The starting design was a 69-residue helical minibinder directed at a DUF2695 domain-containing protein from Actinomycetes. All structures and outcomes described here were computed from a structural model, so they are plausible predictions that have not been checked by experiment.

Target sequence, possibly a single domain of the protein: MGEVARRANGGQAHPSAPDRARRRQLRDEYKRAEREARAASLPMSREQLEALVEFVDALVISDGCDHTLRHTRSWVDGQGGLEWGAVAGGLAEFGGYCDCEVVMNCDPVDVFG

Starting design: GLSEEEKEEIIKKVVKDINNPEVAKELEELLKKIKGKKRLSEEDKEEYRKIKELIDARVLFIAIKILLN

Predicted complex (target, then binder):
């Protein structure tokens, strides 16, 4: 039992190419899952977020930002099927605490990749 | 799109209107850093949030949109 194991146990192996590839795969899978979990905190699709950002962008330019989510809320209320508290919580996760920030910080690329 | 010179002129005009020199310096640094980027980095977003509380938010919003690519 021990004689063969001791002879086999004498080398210091560096990670092989397959070992490095497996570690990269695991890291990539972890990062993907982390992004998906964070994106799930915002209960809307990419397409809905794109439409929201476009709408709010135009209104910030024309009417300004009062440091609230007034325009964002107006859009969300008009959609039906979206719960404001959940949407606002998700936008805050991505740094959207006012209409300006929804546009600047909650970019669909940042949320959904 | 705006030329590099036009973007630099916008930065100078926006910063000139800021009376507090510390705020003006921070604003200039942010605007120069983001010029030509496609979107704000996480660090840029933190600076944006801070400066947005110190100056006219609409002016800042428009300036950033003009300066991003």
């Amino acid at each position: 039992m021990g004689e063969v194991a001791r002879r086999a146990n004498g080398g210091q192996a560096h990670p092989s190419a397959p070992d490095r590839a497996r570690r990269r795969q695991l890291r990539d899978e972890y990062k993907r899952a982390e992004r998906e979990a964070r994106a799930a905190s915002l209960p809307m699709s990419r397409e809905q977020l794109e439409a929201l950002v476009e709408f709010v962008d135009a209104l910030v330019i024309s009417d300004g930002c009062d440091h609230t989510l007034r325009h964002t809320r107006s859009w969300v209320d008009g959609q039906g099927g979206l719960e404001w508290g959940a949407v606002a919580g998700g936008l805050a996760e991505f740094g959207g605490y006012c209409d300006c920030e929804v546009v600047m910080n909650c970019d669909p690329v940042d949320v959904f990749g | 799109g705006l030329s590099e010179e036009e973007k630099e002129e916008i930065i100078k005009k926006v910063v000139k209107d800021i009376n507090n020199p510390e705020v003006a310096k921070e604003l200039e640094e942010l605007l120069k850093k983001i010029k030509g980027k496609k979107r704000l980095s996480e660090e840029d977003k933190e600076e944006y949030r801070k400066i947005k509380e110190l100056i006219d938010a609409r002016v800042l919003f428009i300036a950033i949109k003009i300066l991003l690519n």

The binder met the target with its third and fourth helices and a loop. On helix 4, F61 sat in a largely hydrophobic patch formed by target D57, V60, I61, C100, V103 and M104, while K65 formed a salt bridge with target D57 and R58 reached the backbone of target I61. On helix 3, K45, Y48, R49 and K52 faced a more polar surface that included target H67, E101, N105 and D110. In the loop, R39 rested against target V109. Binder L40 and I64 both touched target M104.

## Mutant 1: R39E/Y48T

R39E/Y48T was predicted to bind far worse than the starting design. Binder R39 had touched target V109, and Y48 had covered target E101 and M104. The mutant could not be placed reliably. Threonine probably covered less surface than tyrosine, and glutamate brought negative charge toward an acidic region, but the pair did not separate these effects.

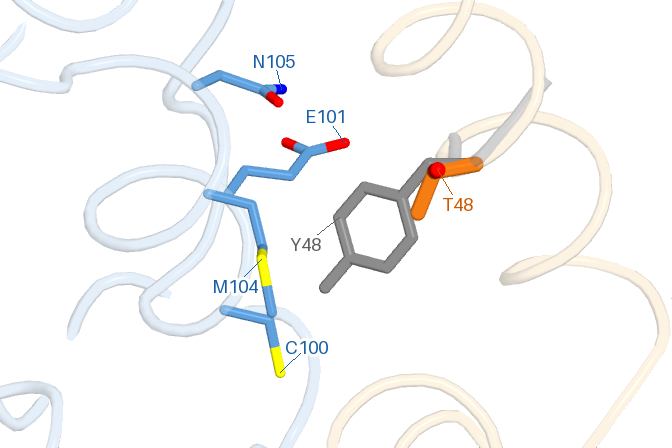
Y48T laid onto the earlier pose near target C100, E101, M104 and N105, with the old side chain gray, the new one orange and target residues blue. Each close-up shows one of several predicted models, with close polar atoms joined by dashes; the text counts only contacts that most of the models share.

## Mutant 2: K45H/K65Y

With K45H/K65Y, the modelled interaction got much weaker. Both binder lysines had formed salt bridges, K45 with target D110 and K65 with target D57. No dependable pose emerged, plausibly because tyrosine and a mostly neutral histidine could not replace those charge pairs.

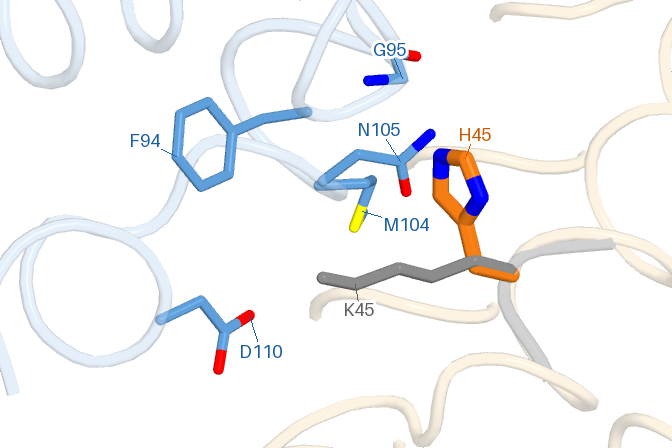
K45H overlaid on the earlier pose, beside target M104, N105 and D110.

## Mutant 3: R58E

R58E decreased predicted affinity, though less severely than the preceding changes. Binder R58 had hydrogen-bonded to the backbone of target I61 and lain against target G64. The new contacts were uncertain, but glutamate cannot ordinarily donate a hydrogen bond to a backbone carbonyl, which may explain the loss.

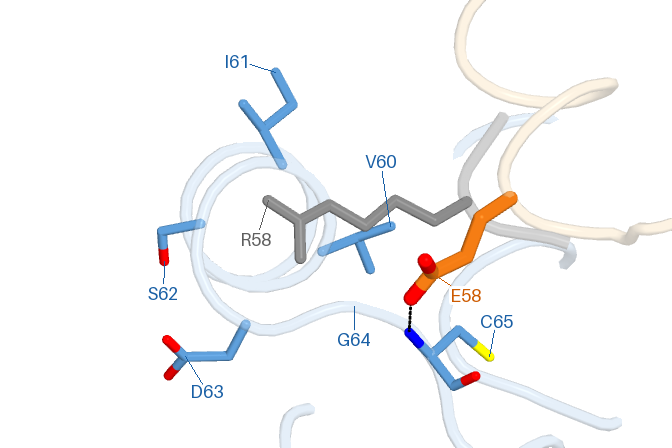
R58E beside the target stretch from V60 to C65.

## Mutant 4: R39I

R39I underperformed the starting design in silico by a wide margin, and its placement was unresolved. Isoleucine might seem a natural partner for target V109, which binder R39 had touched. The result suggested that arginine supplied more than nonpolar contact, perhaps reach or positive charge near target D107 and D110.

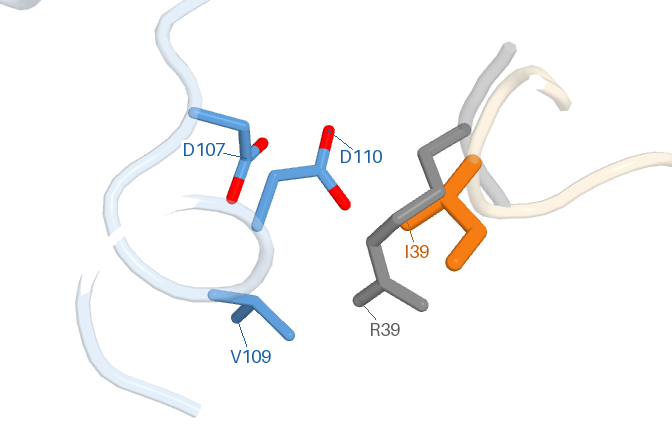
R39I laid onto the earlier pose, with target D107, V109 and D110.

## Mutant 5: R39K/A57D

R39K/A57D was predicted to diminish binding sharply. Lysine preserved the binder's charge near target V109, while aspartate replaced an alanine that had only grazed target C65, H67 and C100. The model found no convincing arrangement. A carboxylate may have been costly so near that surface, or lysine may have been a poor substitute for arginine.

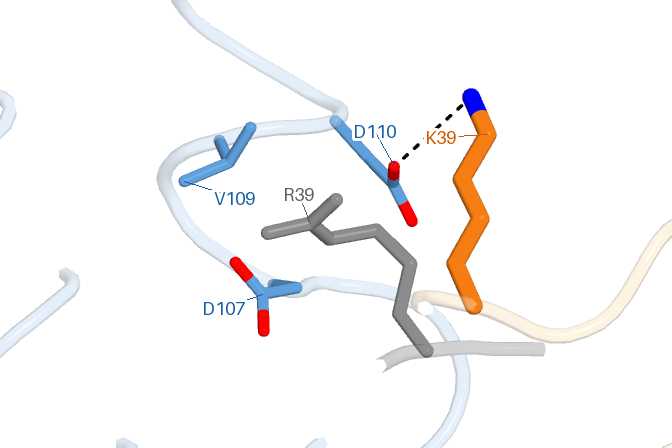
R39K near target D107, V109 and D110.

## Mutant 6: F61E

Predicted affinity decreased steeply with F61E. The binder's ring had nestled among target V60, I61, C100, V103 and M104, next to target D57. No reliable pose remained, probably because glutamate removed the hydrophobic contact and put an acid beside another acid.

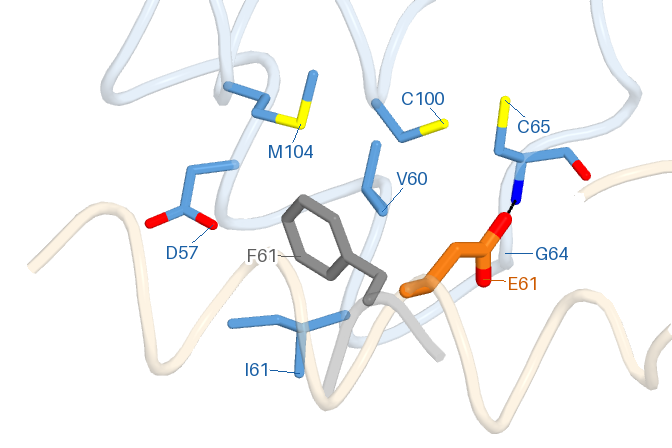
F61E among target D57, V60, I61, C100 and M104.

## Mutant 7: K45Y

K45Y made the modelled interaction far weaker. Binder K45 had hydrogen-bonded to the backbone of target N105 as well as pairing with target D110. Tyrosine's contacts could not be established, but this single change suggested that the site favored a flexible, positive side chain over a neutral ring.

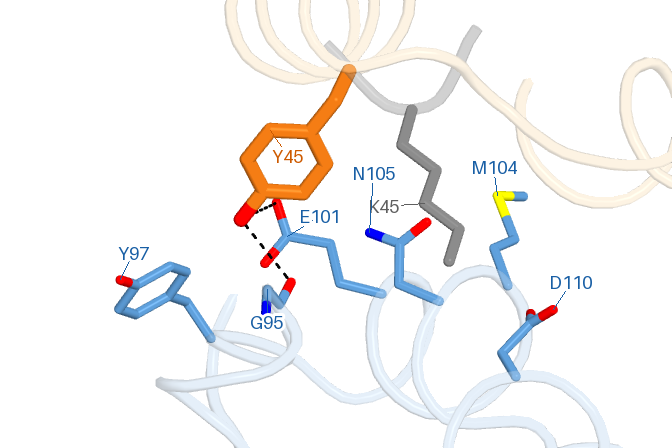
K45Y with target Y97, E101, N105 and D110.

## Mutant 8: R39F/Y48R

The R39F/Y48R mutant was predicted to bind much worse than the starting design. It altered the binder's contact with target V109 and removed the ring lying over target E101 and M104. An arginine at binder position 48 could in principle have paired with that glutamate, but there was no trustworthy pose to support this.

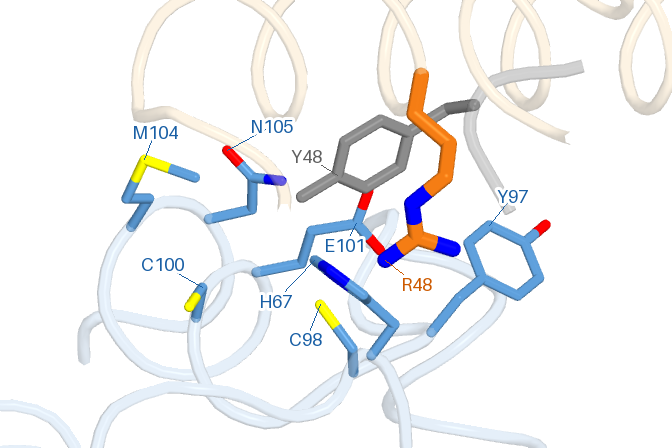
Y48R near target H67, E101, M104 and N105.

## Mutant 9: K45L/F61I

K45L/F61I strongly underperformed in silico and left the binder's position in doubt. Leucine could not reproduce the polar bonds from binder K45 to target N105 and D110. Isoleucine kept binder position 61 hydrophobic but may have fitted the patch around target V60 and M104 less well than a flat ring. Either change could have dominated.

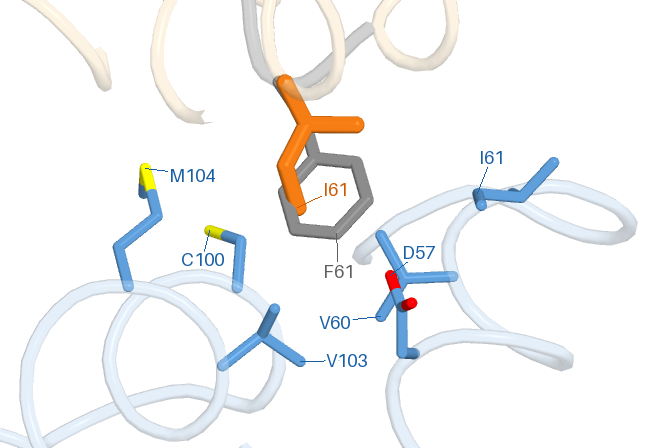
F61I against target D57, V60, I61, C100, V103 and M104.

## Mutant 10: K65H

K65H brought a large decrease in predicted affinity. Binder K65 had stretched along target I61 and M104 and ended in a salt bridge with target D57. Although the mutant's geometry was unclear, histidine probably lacked both the reach and the steady charge for this dual role.

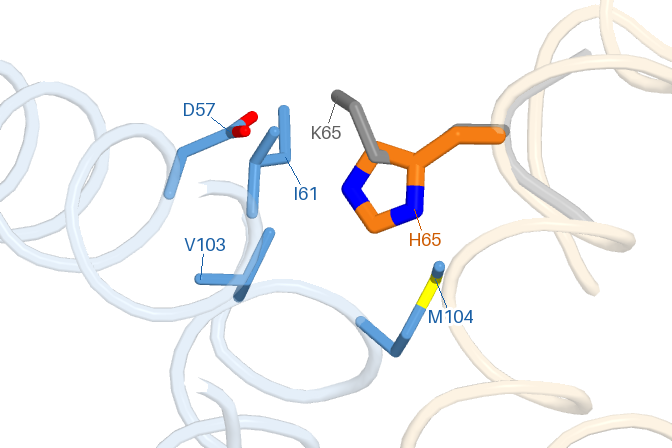
K65H superimposed on the earlier pose, with target D57, I61, V103 and M104.

## Mutant 11: K45S/R58Y

The modelled interaction became much weaker with K45S/R58Y, and no firm pose was found. The original binder residues had hydrogen-bonded to the target backbone, K45 at N105 and R58 at I61. Serine was likely too short and tyrosine differently shaped, though their separate costs remained unknown.

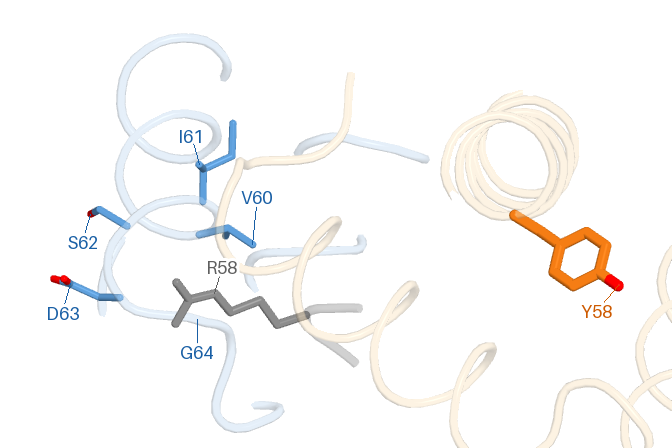
R58Y laid onto the earlier pose, along target V60 to G64.

## Mutant 12: R39W/K45W

R39W/K45W was predicted to diminish binding greatly. Bulky rings replaced the positive binder side chains that had met target V109, N105 and D110. The mutant could not be positioned with confidence, suggesting that extra surface did not compensate for the lost charge and flexibility.

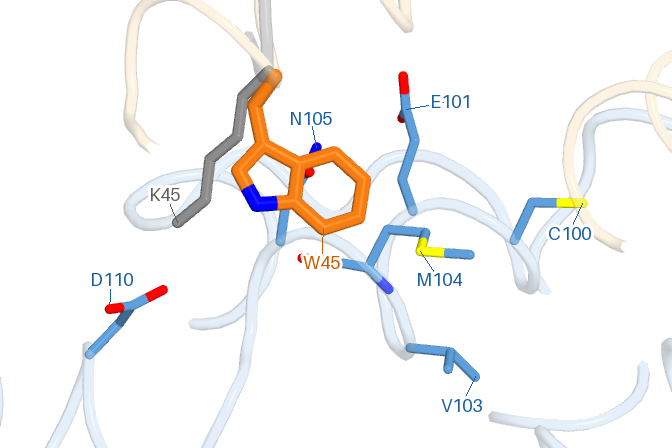
K45W overlaid on the earlier pose, near target E101, M104, N105 and D110.

## Mutant 13: R39E

On its own, R39E was predicted to bind far worse, so it was damaging even without the Y48T of mutant 1. What replaced the contact with target V109 was unresolved. Repulsion from target D107 and D110 may have contributed, although the result with neutral isoleucine suggested that losing arginine was itself costly.

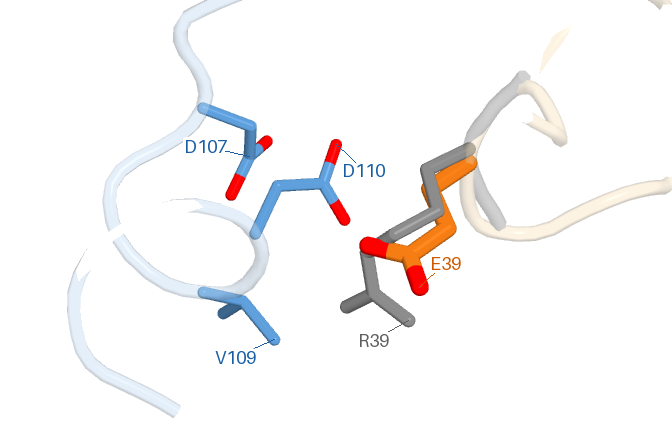
R39E placed on the earlier pose, beside target D107, V109 and D110.

## Mutant 14: E42K

E42K increased predicted affinity, and this mutant replaced the starting design as the current lead. Position 42, on binder helix 3, made no persistent target contact as either glutamate or lysine, so contacts did not explain the gain. Longer-range attraction to the acidic target surface was one possibility.

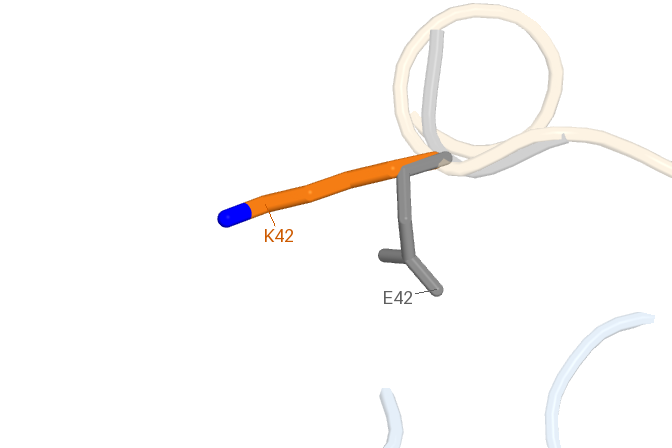
E42K, with no target residue close enough to be drawn.

## Mutant 15: K52E/F61Y

Added to the current lead, K52E/F61Y was predicted to boost binding, and both changes were carried forward with E42K. Binder E52 kept the hydrogen bond that lysine had made to target H67 but gave up contact with target C98 and E101. Binder Y61 stayed against target V60, I61, C100 and M104, lost touch with target V103, and gained a hydrogen bond to target D57. Tyrosine plausibly suited a hydrophobic patch with an acidic rim, but neither change was tested alone.

The pose also shifted. Binder K38 gained a salt bridge with target D110, and binder R39 left target V109 to hydrogen-bond with the backbone of target F94. Binder K45 lost its contacts with target N105.

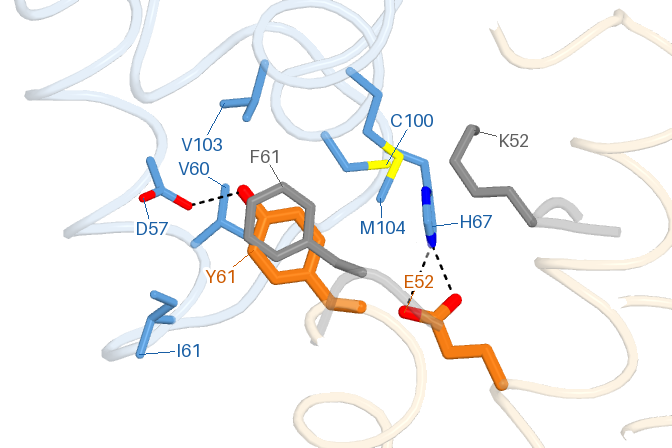
F61Y and K52E with target D57, V60, I61, H67, C100 and M104.

## Mutant 16: E29K

E29K heavily underperformed the current lead in silico. Binder E29, on helix 2, had no lasting target contact, and the mutant had no reliable pose, so contacts offered no explanation. The contrast with E42K argued against a general benefit from adding positive charge.

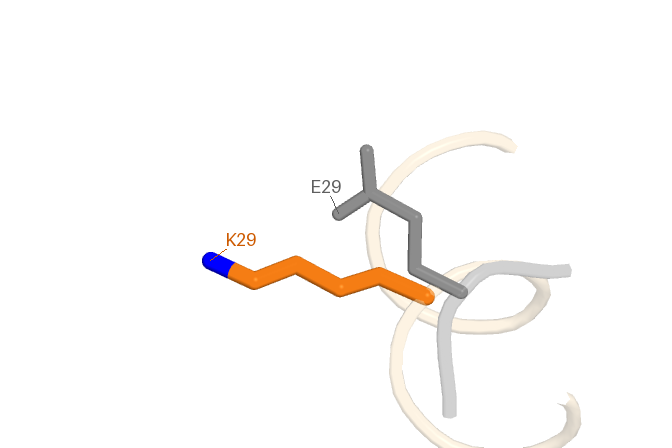
E29K, with no target residue within drawing distance.

## Mutant 17: E52D/I64M

With E52D/I64M, predicted affinity decreased markedly from that of the current lead. Binder E52 had hydrogen-bonded to target H67, and binder I64 had leaned on target M104. The mutant's placement was uncertain. Aspartate may have been too short, or flexible methionine may have fitted less snugly, but the effects were not separated.

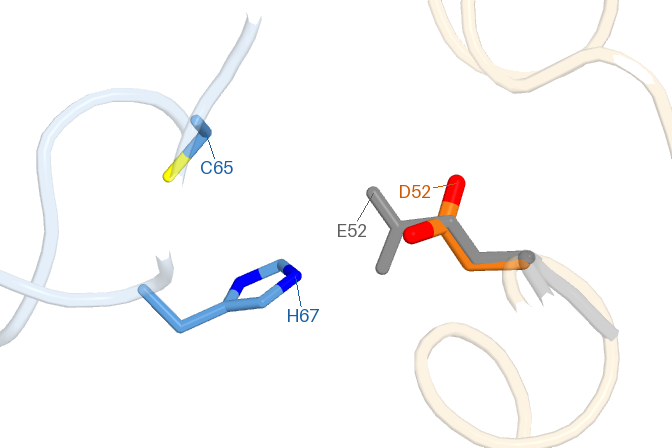
E52D laid onto the earlier pose, near target C65 and H67.

## The best design and what the predictions favored

The best design was mutant 15, which carried E42K/K52E/F61Y. It had a confidently modelled interface and was predicted to bind far better than the starting design.

Final sequence: GLSEEEKEEIIKKVVKDINNPEVAKELEELLKKIKGKKRLSKEDKEEYRKIEELIDARVLYIAIKILLN

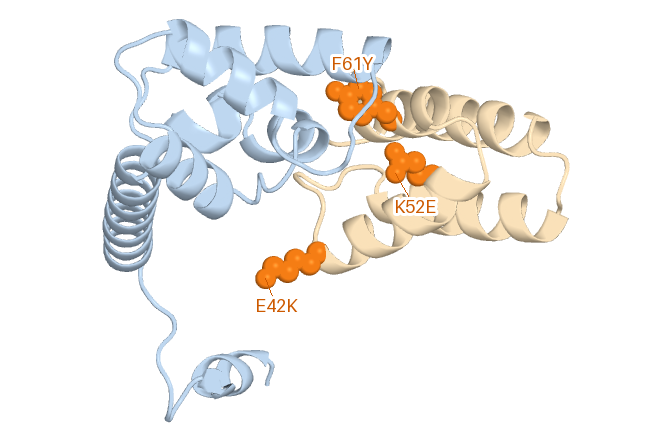
The whole final complex, with the target pale blue, the binder pale orange and the side chains changed by E42K/K52E/F61Y as orange spheres.

The predictions favored an aromatic ring at binder position 61, set against target V60, I61, C100 and M104, with tyrosine also bonding to target D57. Hydrophobic binder residues L40, I64 and L68 gathered around target M104 in the final pose.

Around this core, the predictions favored long, positive binder side chains: R39 reaching the backbone of target F94, K45 meeting target H67 and E101, R58 beside target I61, and K65 paired with target D57. Binder K38, which was never varied, paired with target D110. Lysine was preferred to glutamate at binder position 42, while glutamate at 52, bonded to target H67, was favored in combination with Y61.

The predictions disfavored acids at binder positions 39, 58 and 61, neutral replacements for R39, K45 or K65, and lysine at 29. Even the conservative pair E52D/I64M was strongly disfavored, suggesting that side-chain length and shape mattered alongside charge.